# Fitting a minibinder to a helical patch on a DUF4911 protein

The surface covered by the binder was a mostly helical patch, with exposed aromatic rings flanked by acidic side chains. It belonged to a DUF4911 domain-containing protein from a Deltaproteobacteria bacterium, and the binder was a 68-residue miniprotein. All structures and binding changes described here were predicted by computer, not observed in experiments.

Target sequence: MRETVTVHVRIPRREIAYFNFLLESYEGLASVSTLDPKEGVLELQVPPELMGELEAFLSGLREEIPLELLEVEPPQAP

Starting binder: SRDELIDELMKELRESFKKNGYDPEAAMKVKREFYQKYLKDLDPESKEYKEGRRAFFKKLREVEREAQ

Modelled complex:
């Protein structure tokens, strides 16, 4: 498994499906898991070389929905 | 209907790509519009949602491939 940066974001619960729909169209950008569906906390794992692209995606989406960046964790080995 | 909406959106996207070349922002606008007009009110776990999403992305990939 390649190294990834772990990013946690919080969005409104009703927007999780929209977030997943949009992110999935960028094949290979990041994987997403729902850590807390009630609080709308998602975990993203992104290759470090694609962090700039993820940041642009999140910045653009923040103009549409409330989005809070909670945590960025450095790459971890498998 | 779903298929009519998808076809309409793809026609618009093809026309945009013919004028402007491949443009990821035009594709994103079409994704947002399909979501807002069709997927937003469906249960994400429902068959209708999953089939609609699959049908949409199948056509989108075809249109993007043509432009590239």
């Amino acid at each position: 498994m390649r190294e990834t940066v772990t990013v946690h974001v919080r969005i409104p619960r009703r927007e999780i499906a929209y977030f997943n729909f949009l992110l999935e169209s960028y094949e290979g950008l990041a994987s997403v898991s729902t850590l807390d569906p009630k609080e709308g906390v998602l975990e993203l794992q992104v290759p470090p070389e694609l962090m700039g692209e993820l940041e642009a995606f999140l910045s653009g989406l923040r103009e549409e929905i409330p989005l809070e960046l909670l945590e960025v964790e450095p790459p971890q080995a498998p | 209907s779903r298929d009519e909406l998808i076809d309409e959106l793809m026609k618009e996207l093809r026309e945009s790509f013919k004028k402007n070349g491949y443009d990821p922002e035009a594709a994103m606008k079409v994704k947002r519009e399909f979501y807002q007009k069709y997927l937003k009110d469906l249960d994400p776990e429902s068959k209708e949602y999953k089939e609609g999403r699959r049908a949409f992305f199948k056509k989108l990939r075809e249109v993007e491939r043509e432009a590239q």

At the start, the binder's second and third helices lay across the patch. Binder Tyr35, Leu39, Arg53, Phe56 and Phe57 surrounded target Phe21, while binder Arg32 and Arg53 reached the target's Glu64 and Glu24, respectively. Each round altered the binder and was compared with the best design so far.

## Round 1: Y35D+Y49F

Y35D+Y49F ranked lower than the starting design, and the complex could not be modelled with confidence. On the binder's second helix, Tyr35 had packed against target Tyr18 and Phe21 and hydrogen-bonded to the Tyr18 backbone. Tyr49, on the third, had only grazed target Ala17 and Phe21. Trading a well-packed ring for a carboxylate seemed the likelier cause, but the changes were not separated here.

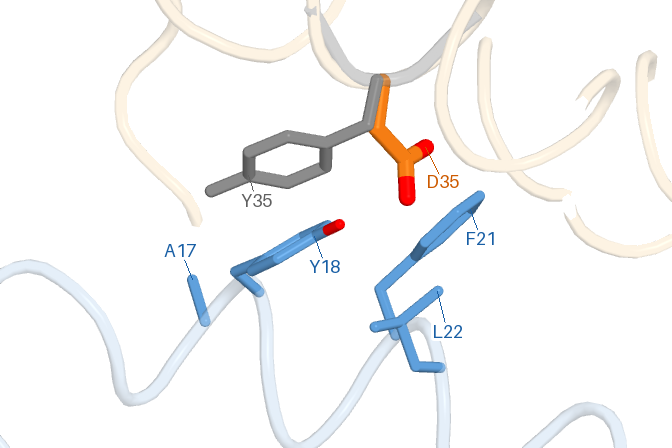
Y35D laid onto the earlier pose near target Tyr18 and Phe21, with the old side chain gray, the new one orange and target residues blue. Dashes in these pictures mark polar contacts in a single prediction; the discussion ignores those that don't recur across predictions.

## Round 2: R32N

With R32N, the design ranked lower and had no reliable placement. Binder Arg32, on the second helix, had formed a salt bridge with target Glu64. Asparagine, short and neutral, could not reproduce that pairing.

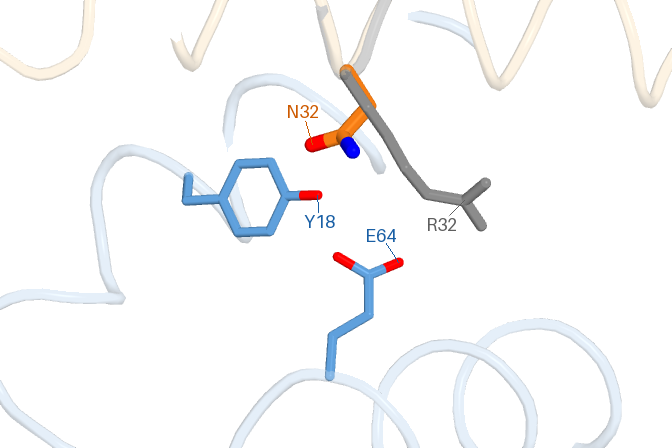
R32N laid onto the earlier pose, with target Tyr18 and Glu64.

## Round 3: R54E

R54E ranked higher and was carried forward. Neither side chain at this third-helix position touched the target consistently, so contacts did not explain the gain. Glutamate may have steadied the helix, which had lysines one turn away on either side.

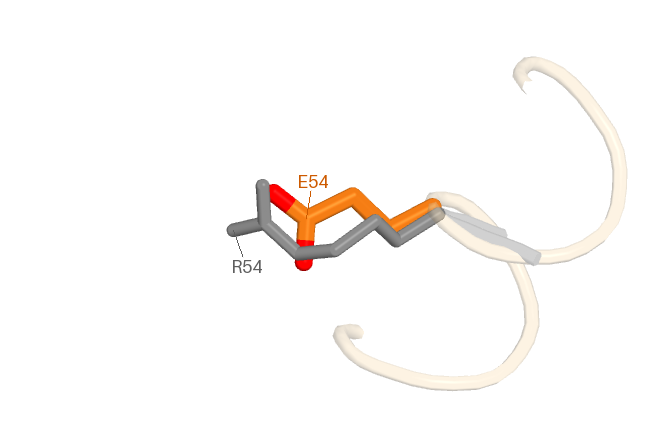
R54E, with no target residue near enough to be drawn.

## Round 4: F57P

The F57P variant ranked lower than the best design so far, and its position on the target was uncertain. Binder Phe57 had rested against target Phe21, Glu24 and Ser25. Proline removed that ring and, lacking a backbone amide hydrogen, probably disturbed the third helix as well.

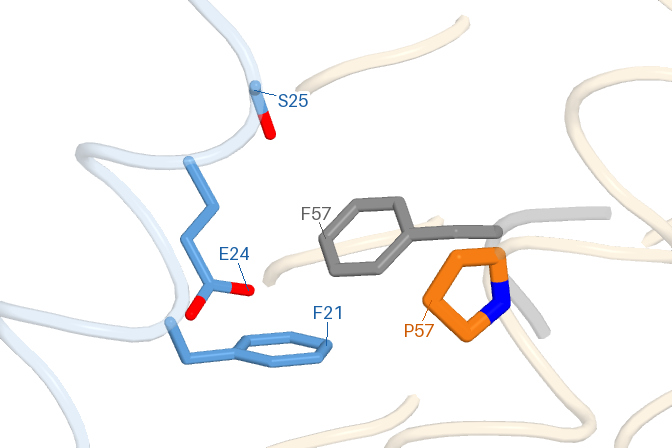
F57P beside target Phe21, Glu24 and Ser25.

## Round 5: M28I

M28I ranked lower, without a dependable model of the complex. Binder Met28, early in the second helix, had packed against Tyr26 in a target loop. Isoleucine is also hydrophobic, but it branches close to the backbone and may have lacked methionine's flexible reach.

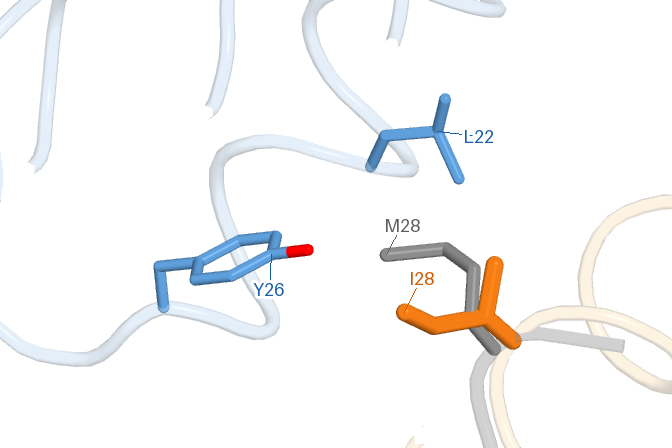
M28I near target Leu22 and Tyr26.

## Round 6: Y49L

Y49L led to a lower ranking and an unresolved binding arrangement. Binder Tyr49 had only brushed target Ala17 and Phe21, too little to account for the result. Its ring may have helped support the binder's own fold.

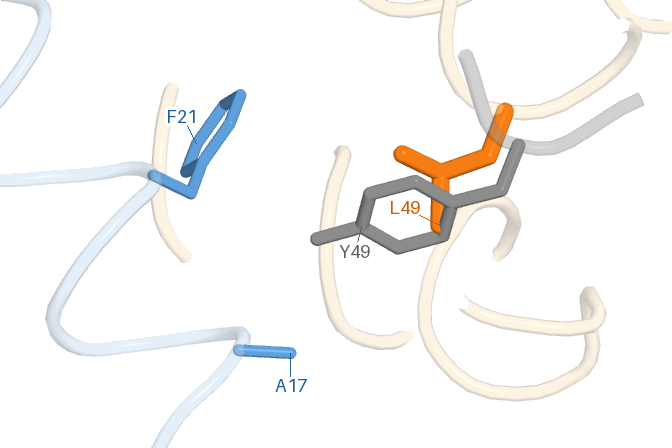
Y49L with target Ala17 and Phe21.

## Round 7: F34Y

F34Y ranked about level with the best design so far and was not kept. On the binder's second helix, tyrosine packed against target Phe21, which phenylalanine had only skimmed. Binder Met28 also gained contact with target Leu22, while binder Lys31 lost its packing on Phe21. These shifts may have offset one another.

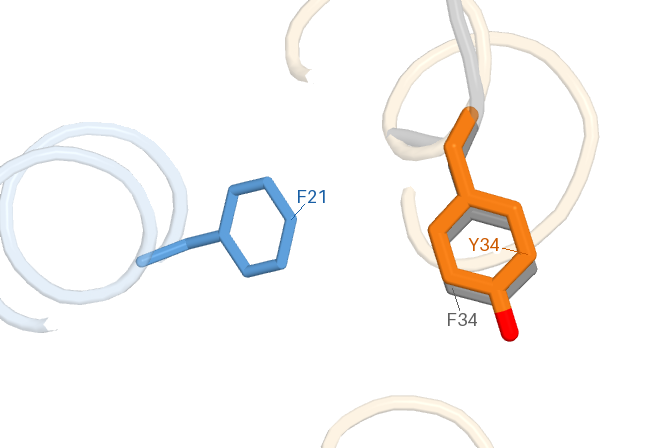
F34Y next to target Phe21.

## Round 8: F57M

After F57M, the ranking was essentially unchanged, and phenylalanine stayed. The binder's ring had packed against target Phe21, Glu24 and Ser25, whereas methionine made only glancing contact with Phe21. That so much contact could go without a penalty suggested that an aromatic group was dispensable here.

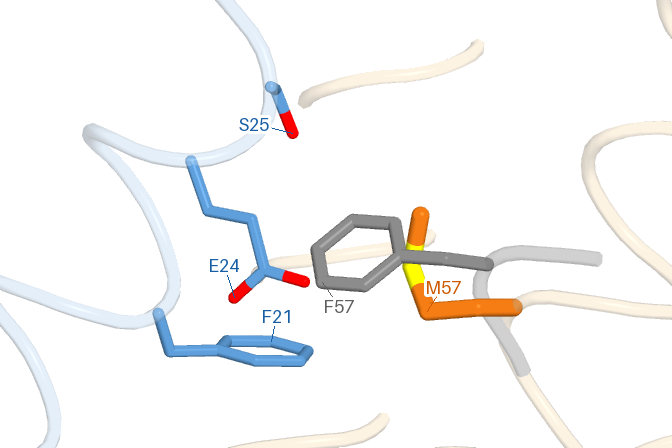
F57M alongside target Phe21, Glu24 and Ser25.

## Round 9: R32H+Y35R

R32H+Y35R ranked far lower, and no trustworthy complex emerged. Histidine, shorter and mostly neutral, was a poor substitute for binder Arg32 in the salt bridge to target Glu64. Arginine at position 35 put a charge where a ring had covered target Ala17, Tyr18 and Phe21. Either change could have contributed.

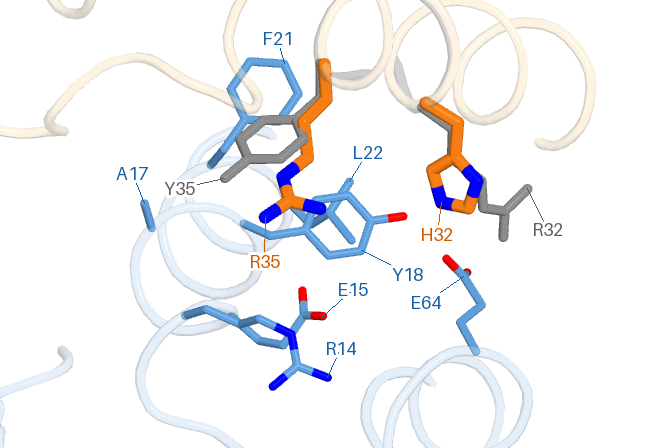
R32H+Y35R laid onto the earlier pose, with target Tyr18, Phe21 and Glu64.

## Round 10: R53I

The design carrying R53I ranked lower and could not be placed reliably. Binder Arg53, on the third helix, had both packed against target Phe21 and formed a salt bridge with target Glu24. Isoleucine offered a hydrophobic surface, but its lack of reach and charge probably counted against it.

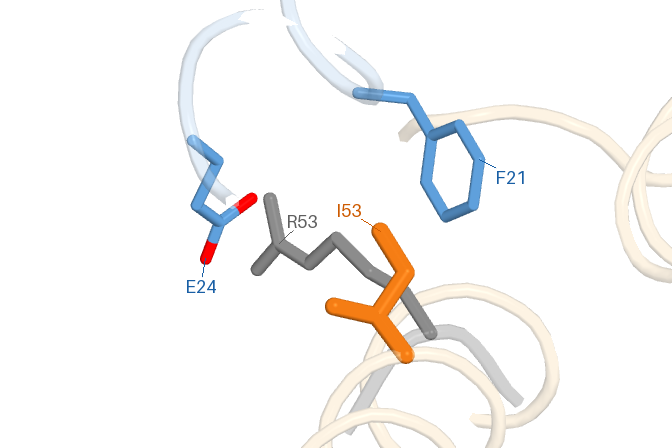
R53I facing target Phe21 and Glu24.

## Round 11: R32I

R32I ranked lower, leaving the binder's orientation in doubt. Binder Arg32 had lain against target Glu64 as well as pairing with its charge. With a hydrophobic replacement now faring poorly alongside a polar one, the long, positive side chain itself appeared to matter.

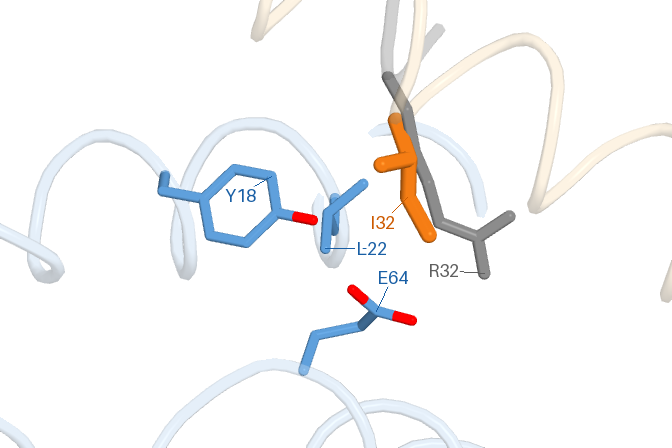
R32I near target Tyr18, Leu22 and Glu64.

## Round 12: K31H+Y35I

Together, K31H+Y35I ranked far lower and gave no credible placement. Binder Lys31, on the second helix, had packed against target Phe21 and Ser25 and hydrogen-bonded to the serine. Histidine shortened that reach, while isoleucine supplied neither the flat ring of binder Tyr35 nor its hydroxyl. The loss could not be assigned to one change.

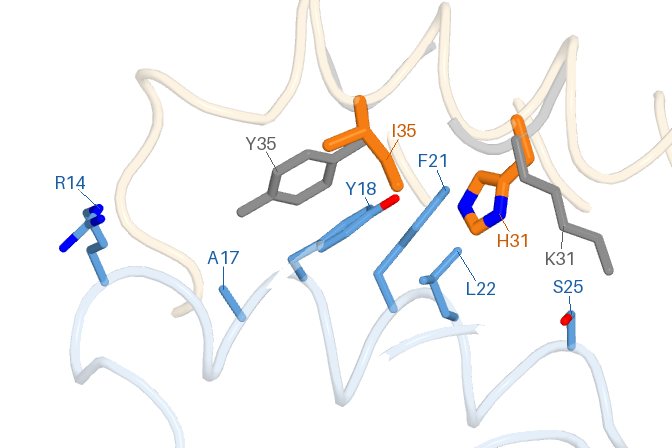
K31H+Y35I laid onto the earlier pose, with target Tyr18, Phe21 and Ser25.

## Round 13: Y49V+F57R

Y49V+F57R ranked lower, and the model did not settle on a pose. Valine removed the binder's peripheral Tyr49 ring, as leucine had earlier. Arginine brought a charge to the place where binder Phe57 had met target Phe21, Glu24 and Ser25. Despite the nearby acid, the pair showed no benefit, though arginine's own effect remained unknown.

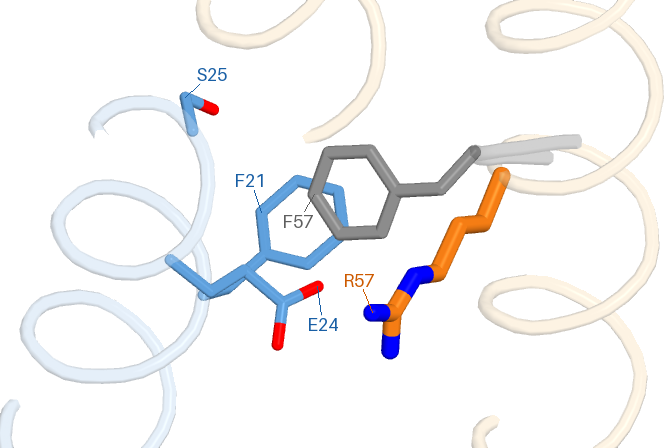
F57R with target Phe21, Glu24 and Ser25.

## Round 14: R32Q+R53H

A lower ranking followed R32Q+R53H, with the complex poorly defined. The pair removed the binder arginines that had bridged to target Glu64 and Glu24. Glutamine and histidine can form hydrogen bonds but offer little or no positive charge. The result agreed with the earlier single changes at both positions.

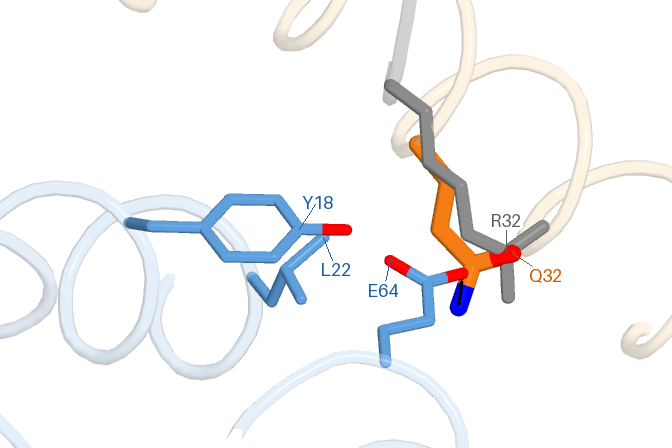
R32Q near target Tyr18, Leu22 and Glu64.

## Round 15: Y35D

Y35D alone ranked far lower, with no convincing bound arrangement. This isolated one change from round 1, now in a binder carrying Glu54. Aspartate was too small to cover target Ala17, Tyr18 and Phe21 as tyrosine had, and burying its charge against those nonpolar surfaces would probably have been costly.

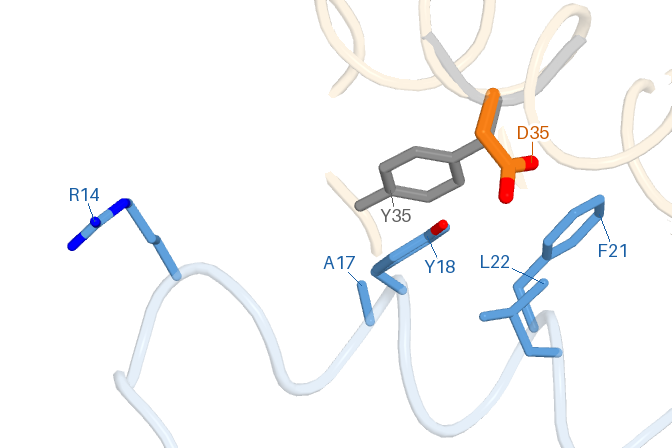
Y35D laid onto the earlier pose, with target Ala17, Tyr18 and Phe21.

## Round 16: F57L

F57L ranked far higher and joined R54E in the best design so far. Leucine kept only target Ser25 among the ring's packing partners. However, binder Arg61, one turn along the helix, gained a hydrogen bond to the backbone of target Glu24 and packed against target Glu27. Binder Lys31 also shifted from target Phe21 to Leu22.

The compact leucine may have let the third helix settle closer to the target's loop. Methionine had brought no such gain, so shape probably mattered beyond simply removing the ring.

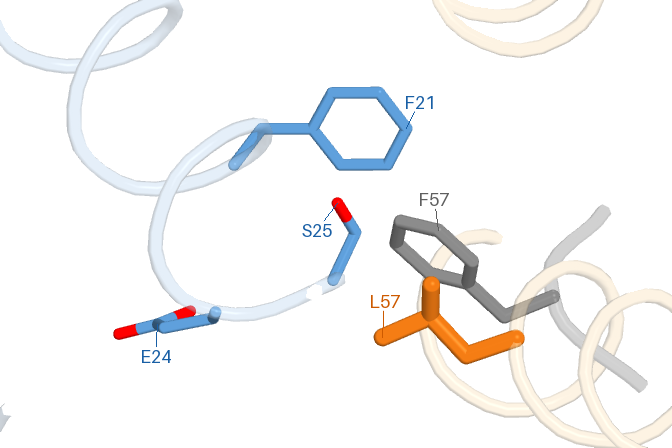
F57L beside target Phe21, Glu24 and Ser25.

## Round 17: M28Y+L57N

M28Y+L57N ranked far lower than the best design so far. Binder Met28 had by now only grazed target Leu22 and Tyr26, whereas tyrosine packed against target Leu22 and Glu64 and hydrogen-bonded to the latter. Asparagine, however, merely brushed target Phe21 and Ser25, and binder Arg61 lost its hold on target Glu24 and Glu27, including a salt bridge to Glu27. Those losses apparently outweighed the new contacts, though either change might have caused them.

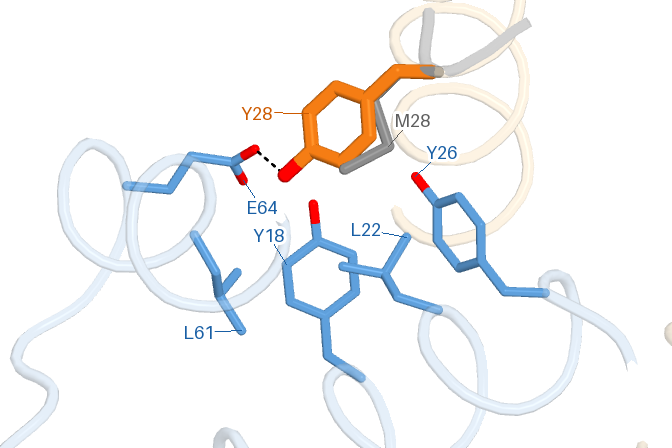
M28Y among target Leu22, Tyr26 and Glu64.

## Round 18: K31A+Q36H

The K31A+Q36H design ranked higher, and both changes were kept. Alanine gave up binder Lys31's hydrogen bond to target Ser25, leaving only light contacts. Binder Gln36, on the same helix, had had no steady partner, but histidine packed against target Tyr18 and hydrogen-bonded to it.

Binder Pro24 gained contact with target Tyr26, and binder Met28 with the target's Ser25 and Phe57. Binder Tyr35 lost its Ala17 contact and its hydrogen bond to the Tyr18 backbone. The second helix seemed to have reseated, but neither change could be credited alone.

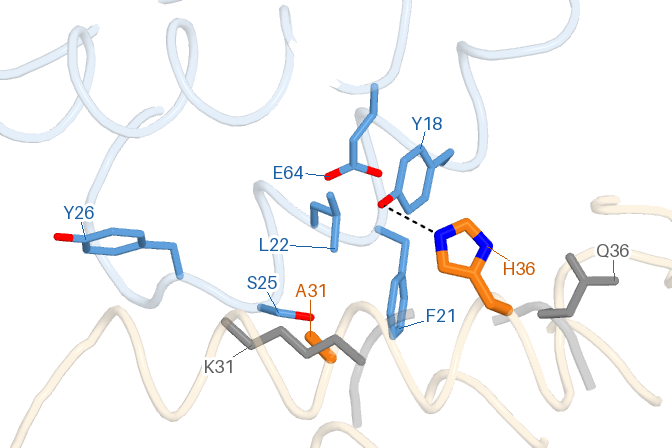
K31A+Q36H with target Tyr18, Phe21, Leu22 and Ser25.

## The resulting design

The best design overall carried K31A+Q36H+R54E+F57L. It ranked far higher than the start, and its interface was predicted with confidence.

Final binder: SRDELIDELMKELRESFKKNGYDPEAAMKVAREFYHKYLKDLDPESKEYKEGREAFLKKLREVEREAQ

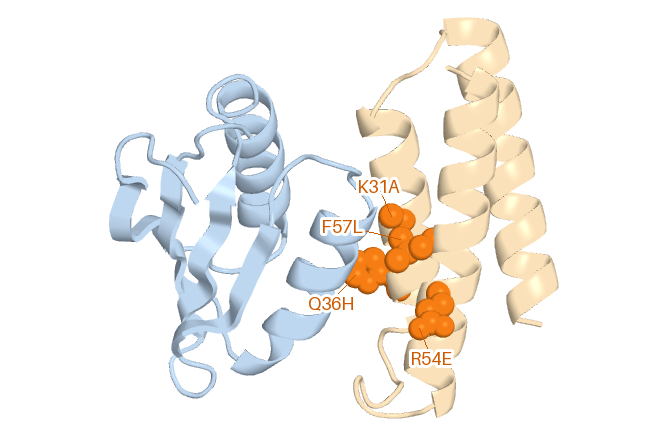
The final complex, with the target pale blue, the binder pale orange and side chains that differ from the start as orange spheres.

## What this target wanted from a binder

The predictions favored a largely hydrophobic cover over target Phe21, supplied by binder Phe34, Tyr35, Leu39 and Phe56. Tyr35 also lay against target Tyr18, and its packing seemed more important than its hydrogen bond, which the final design lacked. Binder His36 added a polar ring at Tyr18, although its benefit was seen only together with Ala31.

Around this core, the predictions favored long, positive side chains: binder Arg32 for target Glu64, Arg53 for target Glu24, and Arg61 for target Glu27 and the Glu24 backbone. Leucine was the best choice tried at binder position 57, over target Ser25, and flexible Met28 suited target Tyr26. Binder Tyr49 and Glu54 were worth keeping despite little or no direct contact.

The changes to avoid were a small, charged residue at binder position 35, short or neutral replacements for Arg32 and Arg53, isoleucine at 28, leucine at 49 and proline at 57. Extra contacts did not by themselves improve predicted binding, and the largest gain came from a smaller side chain that appeared to let its neighbor reach the target.